# Fitting an antibody to a helical face of a DUF507 protein

How does a binder cover an oily helical surface without stranding the polar groups around it? The target, a DUF507 domain-containing protein from Candidatus Paceibacterota (possibly just one domain of it), poses this problem by mixing aliphatic side chains with arginines, glutamates and amides. Burying the aliphatic groups is favorable, but polar groups that lose their water need new partners.

Target sequence: MNTNSDYQQVLDTFKEHLLASGVPEQETGFILGRILRKIVEEVAEHIKNTVGEDVINTQQAEIARLFQEKAGQTIDSYRMQVVEKLLAEYEAA

Starting antibody Fv: VH: EVQLQESGTELVKPGASVKISCKASGYNSFLSEIHWVKQRPEQGLEWIGYIFPDFGDIKYNEKFKVKATLTADQSSSTAYMQLNSLTSEDSAVYFCKRVNILLKYKEYWGQGTTLTVSS VL: DIELTQSPSSLSASLGGKVTITCKASQDISNYLGWYQHKPGKGPRLLIHYASSLQPGIPSRFRGSGSGRDYSFSISNLEGGDIATYYCLQHYSSYTFGGGTKLEIK

Structure prediction before any mutation:
């Protein structure tokens, strides 16, 4: 299952929202880039806190399985939660 | 032990296209950005662009936006850069760089691919 | 596009000495600047990220400093292995390398 298209659709919809709100197209790329970096960093930090640095450093092939085992959800599901959370936080500001 | 292997040296004619590969071994490519860098002796290093396959994010240096196309195949942990409409200006060494977000942005570099465009 | 003006373009120095390289950005880049070492036949190596943070395994004789638009990189106690070309790279908006500095040791 390829979940990248789901994330891309959410980001594309948010870009259209920014354009409709009067944000110049050049600035939309900068805004999305900053939000994406926050999403990536929050996901990475939670993965690290969930599976531990030993797993990150020595068992990289097992990260997805161990995260699902310990967190009770897939990394993909968690990424979508973070996307939705951070986009909502941006709009509330 | 992460290793990045780029495709071998290419000798091509003007006007052709070439596709350079960058394959990672030794780990899953999850949450990694792949960057491409051009090196010519008199011009130094130039950033071409990156692809972040996990989020479908691709960015280009405007200078290379028409020249280069970045793709990735996550199942084989391989990134690709296609260079179109080759001229002598494209003769260079091309490096791929993988940035692993989970390892605090640790960088892994390929060995470089030498491209020679000659009639 | 953000321009980086790196100075000098070349340096010559003695073993055991110290050199300093500067990188000036065309706008404030908020410490989103790295320093790379590049030797012929090898891929570049990141030495310093976020203007001043030393990468793991890099000796403390390599140092970065600066903020805003003005950044510096120095190498103390120069060794023969330091012969290379050094580059700054900004990643605040897009990615831009400085013009590079060739270091020779006599």
């Amino acid at each position: 299952m390829n979940t990248n298209s789901d994330y891309q659709q959410v980001l594309d919809t948010f870009k259209e929202h920014l354009l409709a709100s009067g944000v110049p197209e050049q600035e939309t790329g900068f805004i999305l880039g900053r939000i994406l970096r926050k999403i990536v960093e929050e996901v990475a930090e939670h993965i690290k806190n969930t599976v531990g640095e030993d797993v990150i450093n020595t068992q990289q092939a097992e990260i997805a399985r161990l995260f699902q085992e310990k967190a009770g959800q897939t990394i993909d599901s968690y990424r979508m939660q973070v996307v939705e959370k951070l986009l909502a936080e941006y709009e509330a500001a | 032990e992460v290793q990045l292997q780029e495709s071998g040296t290419e000798l091509v004619k003007p006007g052709a296209s070439v596709k350079i590969s960058c394959k990672a071994s030794g780990y899953n490519s999850f949450l990694s950005e792949i960057h491409w860098v051009k090196q010519r002796p008199e011009q130094g290093l130039e950033w071409i662009g990156y692809i972040f396959p996990d989020f479908g994010d691709i960015k280009y240096n405007e200078k290379f936006k028409v020249k280069a196309t970045l793709t990735a195949d996550q199942s084989s942990s391989t990134a690709y850069m296609q260079l179109n409409s080759l001229t002598s200006e494209d003769s260079a060494v091309y490096f791929c760089k993988r940035v692993n977000i989970l390892l605090k942005y640790k960088e892994y570099w390929g060995q470089g691919t030498t491209l020679t465009v000659s009639s | 596009d953000i321009e980086l003006t790196q100075s000098p373009s070349s340096l010559s120095a003695s073993l055991g000495g110290k050199v300093t390289i500067t990188c000036k950005a065309s706008q404030d880049i908020s410490n989103y600047l790295g320093w790379y070492q590049h030797k012929p036949g090898k891929g570049p190596r990141l030495l310093i990220h976020y203007a001043s943070s030393l990468q793991p395994g890099i000796p403390s004789r390599f140092r970065g400093s600066g903020s805003g638009r003005d950044y510096s990189f120095s190498i103390s106690n120069l060794e023969g292995g330091d012969i290379a070309t050094y580059y700054c790279l900004q990643h605040y908006s897009s990615y831009t390398f400085g013009g590079g500095t060739k270091l020779e040791i006599k």

Binder residues carry H: or L: for the heavy or light chain, and target residues have no prefix. Numbering is sequential along each chain and follows no antibody scheme. All structures and binding changes here are computed, and none is measured in the lab. Each round modifies the working design, meaning the best so far.

## The heavy-chain loops around Leu36 and Val40

Round 1 makes H:D57E in CDR-H2, where the aspartate rests against Leu36. The binder with this substitution is predicted to be comparable to the working design, which stays unchanged. Glutamate also rests on Leu36, so the extra methylene apparently adds little in this pose.

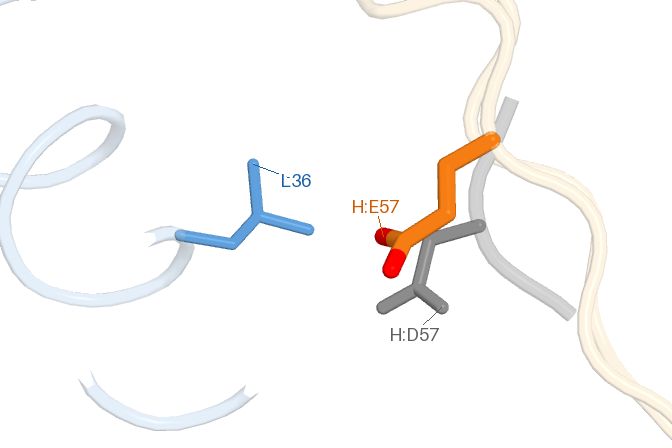
H:D57E beside Leu36, with the old side chain gray, the new one orange and target residues blue, as in all the close-ups. The close-ups each come from a single predicted structure, whose polar contacts are dashed; only those that persist from model to model count as bonds in the text.

Round 2 tries H:F52L, replacing a CDR-H2 ring that lies against Val40. Incorporating it is predicted to boost affinity greatly, and it enters the working design. Leucine only grazes Val40, and some contacts go, including that of H:Leu31 with Ala44. However, H:Asp57 now hydrogen-bonds to Tyr7, H:Tyr50 hydrogen-bonds to Arg37, and H:Phe30 trades Ile47 for Ala64. The smaller side chain probably lets its neighbors settle more favorably.

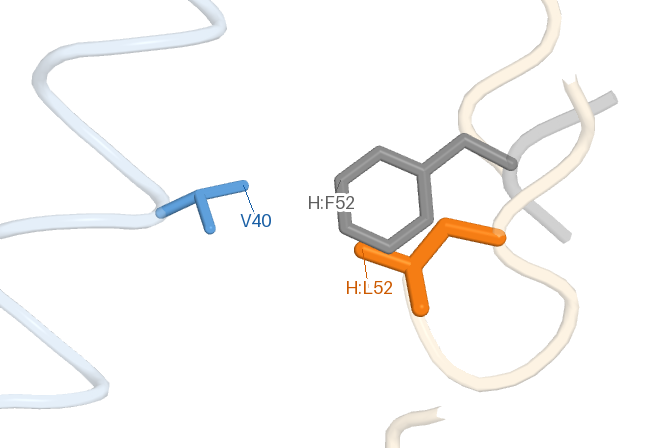
H:F52L beside Val40.

Round 3 tests H:I101F in CDR-H3, where isoleucine sits on Val40 and Ala44. Predicted affinity afterward stands far below that of the working design, so isoleucine stays. The ring touches Arg37 and Val40 but leaves Ala44, the pose shifts, and H:Asp57 loses Tyr7. This spot seems to suit a compact aliphatic group better than a broad ring.

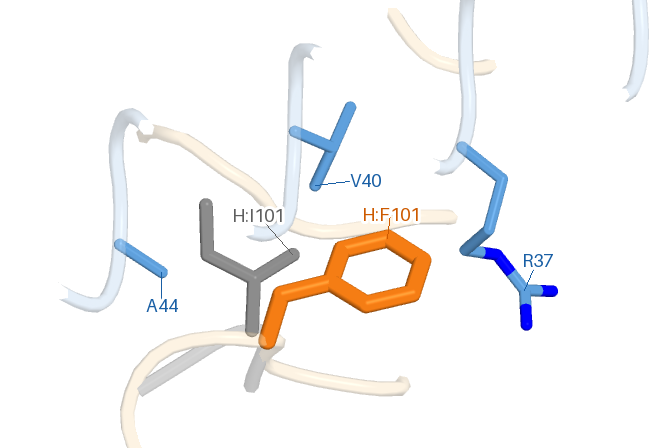
H:I101F with Arg37, Val40 and Ala44.

Round 4 combines H:F55Y + H:D57E. The phenylalanine contacts Val40, Val43 and Arg79, with a backbone hydrogen bond to the last, while the aspartate bonds to Tyr7. In the modelled complex, the pair is a strongly affinity-reducing change and is dropped. Tyrosine keeps Val40 and Arg79 and reaches Tyr7, Gln8 and Leu36, but leaves Val43. Glutamate gives up Tyr7 for Leu36 and a salt bridge with Arg37. The loop may be displaced, though neither substitution can be blamed alone. H:D57E was neutral earlier, but the aspartate then had no bond to Tyr7 to lose.

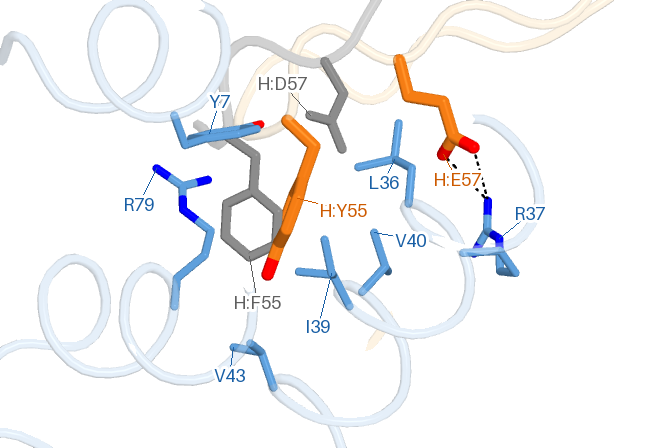
H:F55Y + H:D57E with Tyr7, Leu36, Arg37, Val40, Val43 and Arg79.

Round 5 introduces H:G56M at a glycine whose backbone hydrogen-bonds to Gln8. This binder is expected to bind about as well as the working design and is not kept. Methionine lies against Asn4 and Gln8 in a shifted pose. H:Asp57 loses Tyr7, while the loop backbone gains bonds to Tyr7 and Arg79, so gains and losses plausibly cancel.

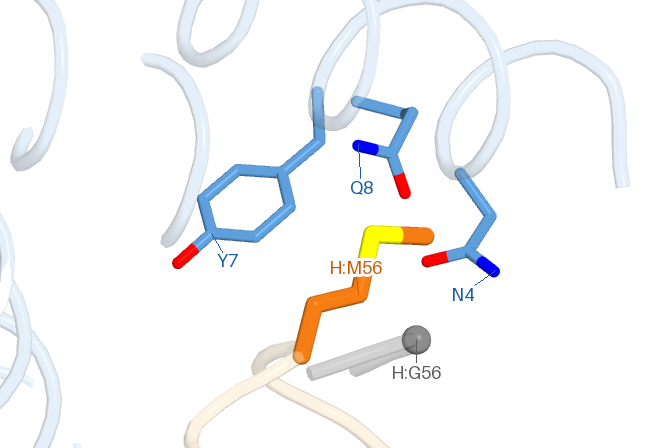
H:G56M with Asn4, Tyr7 and Gln8.

## The light chain and CDR-H3

Round 6 makes L:Y32S in CDR-L1, where tyrosine leans on Glu41 and hydrogen-bonds to it. Incorporating it is predicted to raise affinity, and it joins the working design. Serine makes no lasting target contact, but the framework residue H:Lys65 gains a salt bridge with Glu25. Removing the ring may let the whole Fv sit better, although the contacts do not establish this.

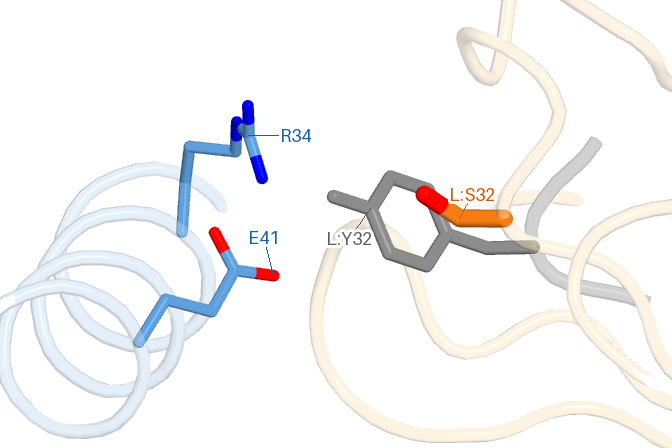
L:Y32S near Arg34 and Glu41.

Round 7 revisits H:I101F on the updated design, where isoleucine still covers Val40 and Ala44. Computed affinity stands far below the working design's, and the substitution is again discarded. The ring once more exchanges Ala44 for Arg37, the pose shifts, and CDR-H2 loses bonds to Asn4, Tyr7 and Gln8. The same result in both backgrounds strengthens the case for a steric mismatch.

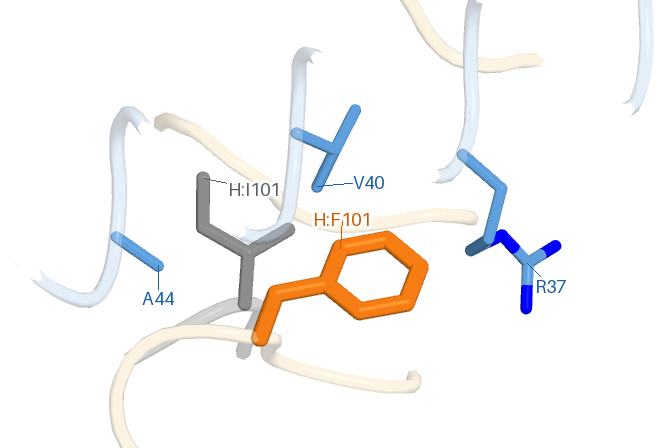
H:I101F on the updated design, with Arg37, Val40 and Ala44.

Round 8 tries L:S93G in CDR-L3, where serine touches the target's Phe30 and Arg34 and hydrogen-bonds to their backbone. For the complex, this is predicted to be an affinity-neutral change, and serine stays. Glycine merely brushes the helix, but L:Tyr92 picks up Phe30 and H:Lys59 meets Gly33. These neighbors may make up for the missing hydroxyl.

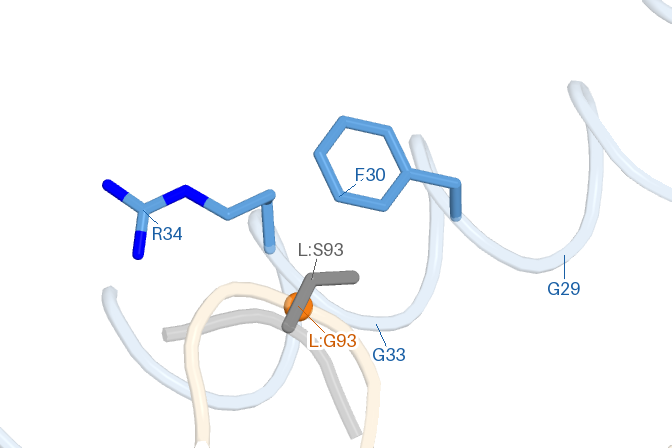
L:S93G with target Gly29, Phe30, Gly33 and Arg34.

## CDR-H3 and the Ile56 patch

Round 9 tests H:L103F at a leucine that contacts Ile56. The resulting binder is predicted to be far weaker than the working design and is set aside. Phenylalanine lies against Glu53 instead, and CDR-H2 loses bonds to Tyr7 and Gln8. Trading a hydrophobic partner for a charged one is probably unfavorable for the ring.

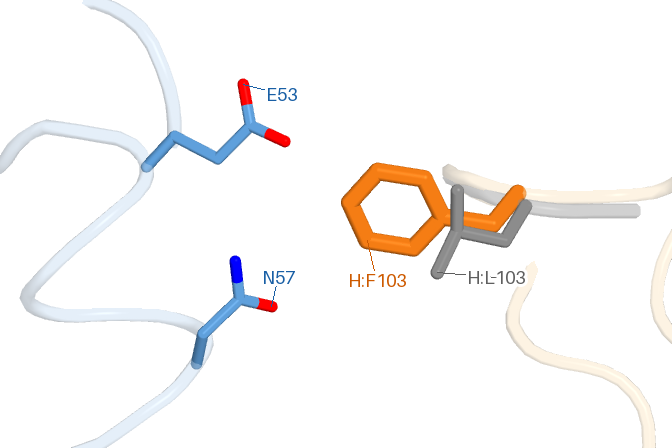
H:L103F near Glu53 and Asn57, with the old binder laid onto the new pose.

Round 10 moves next door with H:L102F, where leucine nestles among Ala44, Ile47, Ile56 and Ile63. Incorporating it is expected to reduce affinity sharply, so leucine remains. The ring keeps Ala44 and Ile56 but misses Ile47 and Ile63. A branched side chain likely enters this hollow more fully than a flat, rigid one.

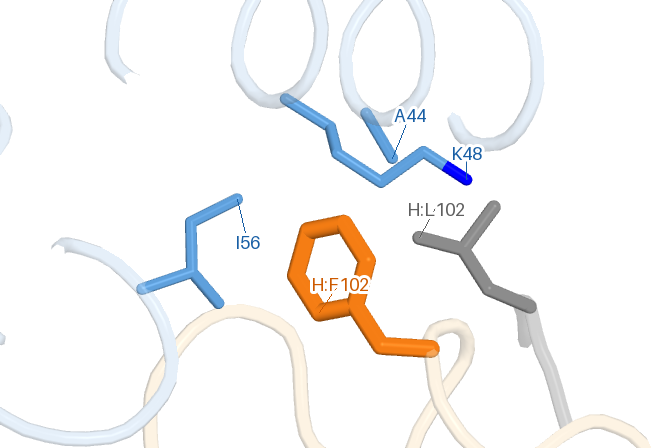
H:L102F with Ala44, Lys48 and Ile56, with the old binder laid onto the new pose.

## The polar surface around Arg37 and Tyr7

Round 11 introduces H:Y50D in CDR-H2, where tyrosine at this stage only skims Leu36 and Arg37. Predicted affinity stands far below that of the working design, which keeps its tyrosine. Aspartate finds no stable partner, the pose shifts, and the salt bridge between H:Glu33 and Arg37 disappears. Tyrosine may support the local structure in a way that a short, unpaired carboxylate cannot.

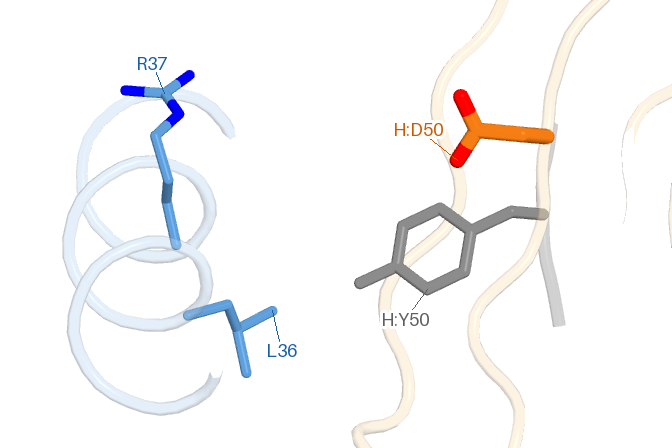
H:Y50D near Leu36 and Arg37.

Round 12 makes H:D57L, with the aspartate now hydrogen-bonded to both Tyr7 and Gln8. In the modelled complex, this is a strongly affinity-reducing change and is not adopted. Leucine turns to Leu36, and the loop's backbone bonds to Asn4 and Gln8 vanish too. Its side chain cannot hydrogen-bond, and hydrophobic contact apparently fails to replace that network.

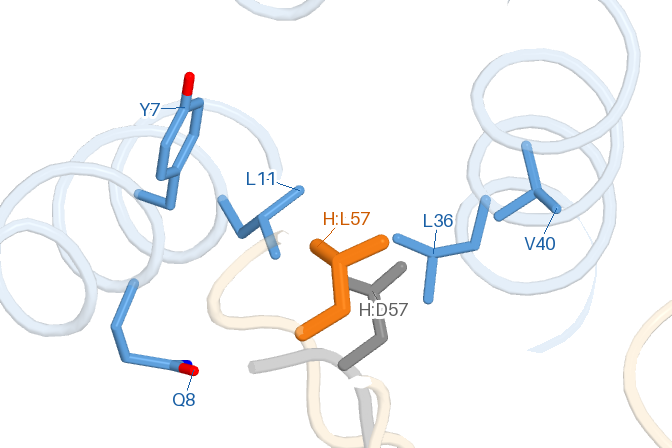
H:D57L with Tyr7, Gln8, Leu11, Leu36 and Val40.

Round 13 tries H:E33M in CDR-H1, at the glutamate that forms a salt bridge with Arg37. This binder is predicted to be much weaker than the working design, so glutamate stays. Methionine holds no target contact, the pose shifts, and backbone bonds to Asn4 and Gln8 are lost. Because methionine is similar in size, the missing charge is the likely cause.

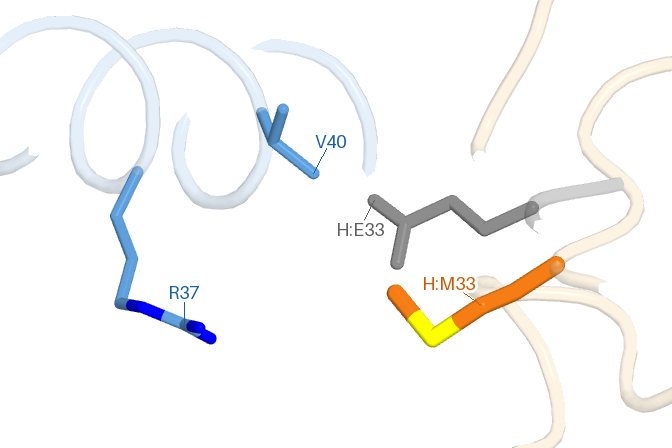
H:E33M near Arg37 and Val40.

## CDR-H3 with CDR-L1 and CDR-H2

Round 14 pairs H:L103M + L:Q27P. The leucine touches Ile56, and the glutamine, in CDR-L1, touches the target's Phe30. Incorporating both is predicted to boost affinity, and they enter the working design. Methionine retains Ile56, whereas proline has no persistent target contact. H:Asp54 gains a backbone bond to Arg79, and H:Phe55 settles against Tyr7. Flexible methionine may adapt where phenylalanine did not, and proline may stiffen its loop, but their contributions cannot be separated.

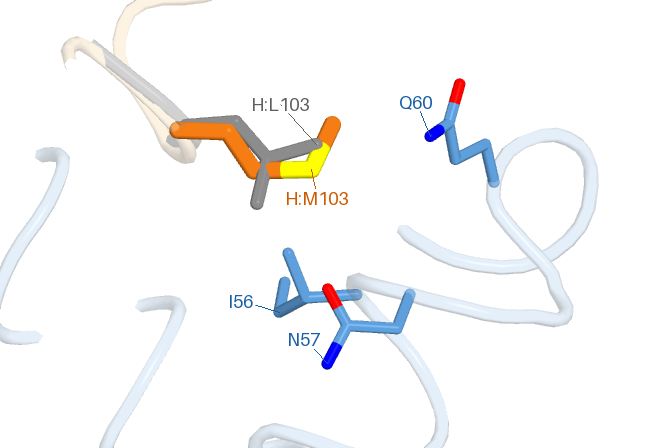
The H:L103M substitution with Ile56, Asn57 and Gln60.

Round 15 combines H:D57V + H:Y105H. The aspartate bonds to Tyr7 and Gln8, while the CDR-H3 tyrosine has no regular target contact. Predicted affinity stands far below that of the working design, and both are dropped. Valine contacts Leu36, histidine stays clear of the target, and H:Glu33 loses its salt bridge. The resemblance to H:D57L suggests that losing the aspartate matters, though histidine may contribute.

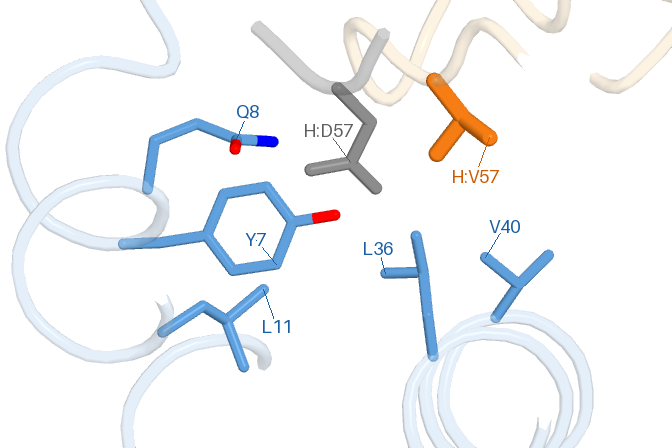
The H:D57V substitution with Tyr7, Gln8, Leu11, Leu36 and Val40.

## The interface as a whole

The best design overall comes from round 14 and carries H:F52L + H:L103M + L:Y32S + L:Q27P. It is predicted to bind far better than the starting antibody, and its interface is modelled with confidence.

Final antibody Fv: VH: EVQLQESGTELVKPGASVKISCKASGYNSFLSEIHWVKQRPEQGLEWIGYILPDFGDIKYNEKFKVKATLTADQSSSTAYMQLNSLTSEDSAVYFCKRVNILMKYKEYWGQGTTLTVSS VL: DIELTQSPSSLSASLGGKVTITCKASPDISNSLGWYQHKPGKGPRLLIHYASSLQPGIPSRFRGSGSGRDYSFSISNLEGGDIATYYCLQHYSSYTFGGGTKLEIK

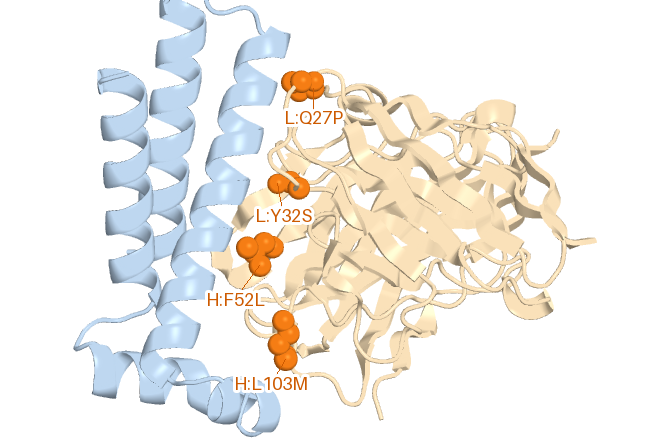
The final complex, with the target pale blue, the binder pale orange and side chains that differ from the start as orange spheres.

The predictions favor aliphatic side chains in CDR-H3: isoleucine at H:101 over Val40 and Ala44, leucine at H:102 among Ile47, Ile56 and Ile63, and methionine or leucine at H:103 against Ile56. Aromatic contacts come instead from H:Phe55, against Tyr7, Val43 and Arg79, and from H:Phe30, against Ile63, Ala64 and Ile75, although H:Phe30 was never varied.

On the polar side, they favor glutamate at H:33 and tyrosine at H:50 facing Arg37, and aspartate at H:57 bonding to Tyr7 and Gln8. Smaller side chains are preferred over the original rings at H:52 and L:32, even at the cost of direct contact. What they advise against is phenylalanine at H:101 through H:103, aspartate at H:50, and hydrophobic replacements for the carboxylates at H:33 and H:57.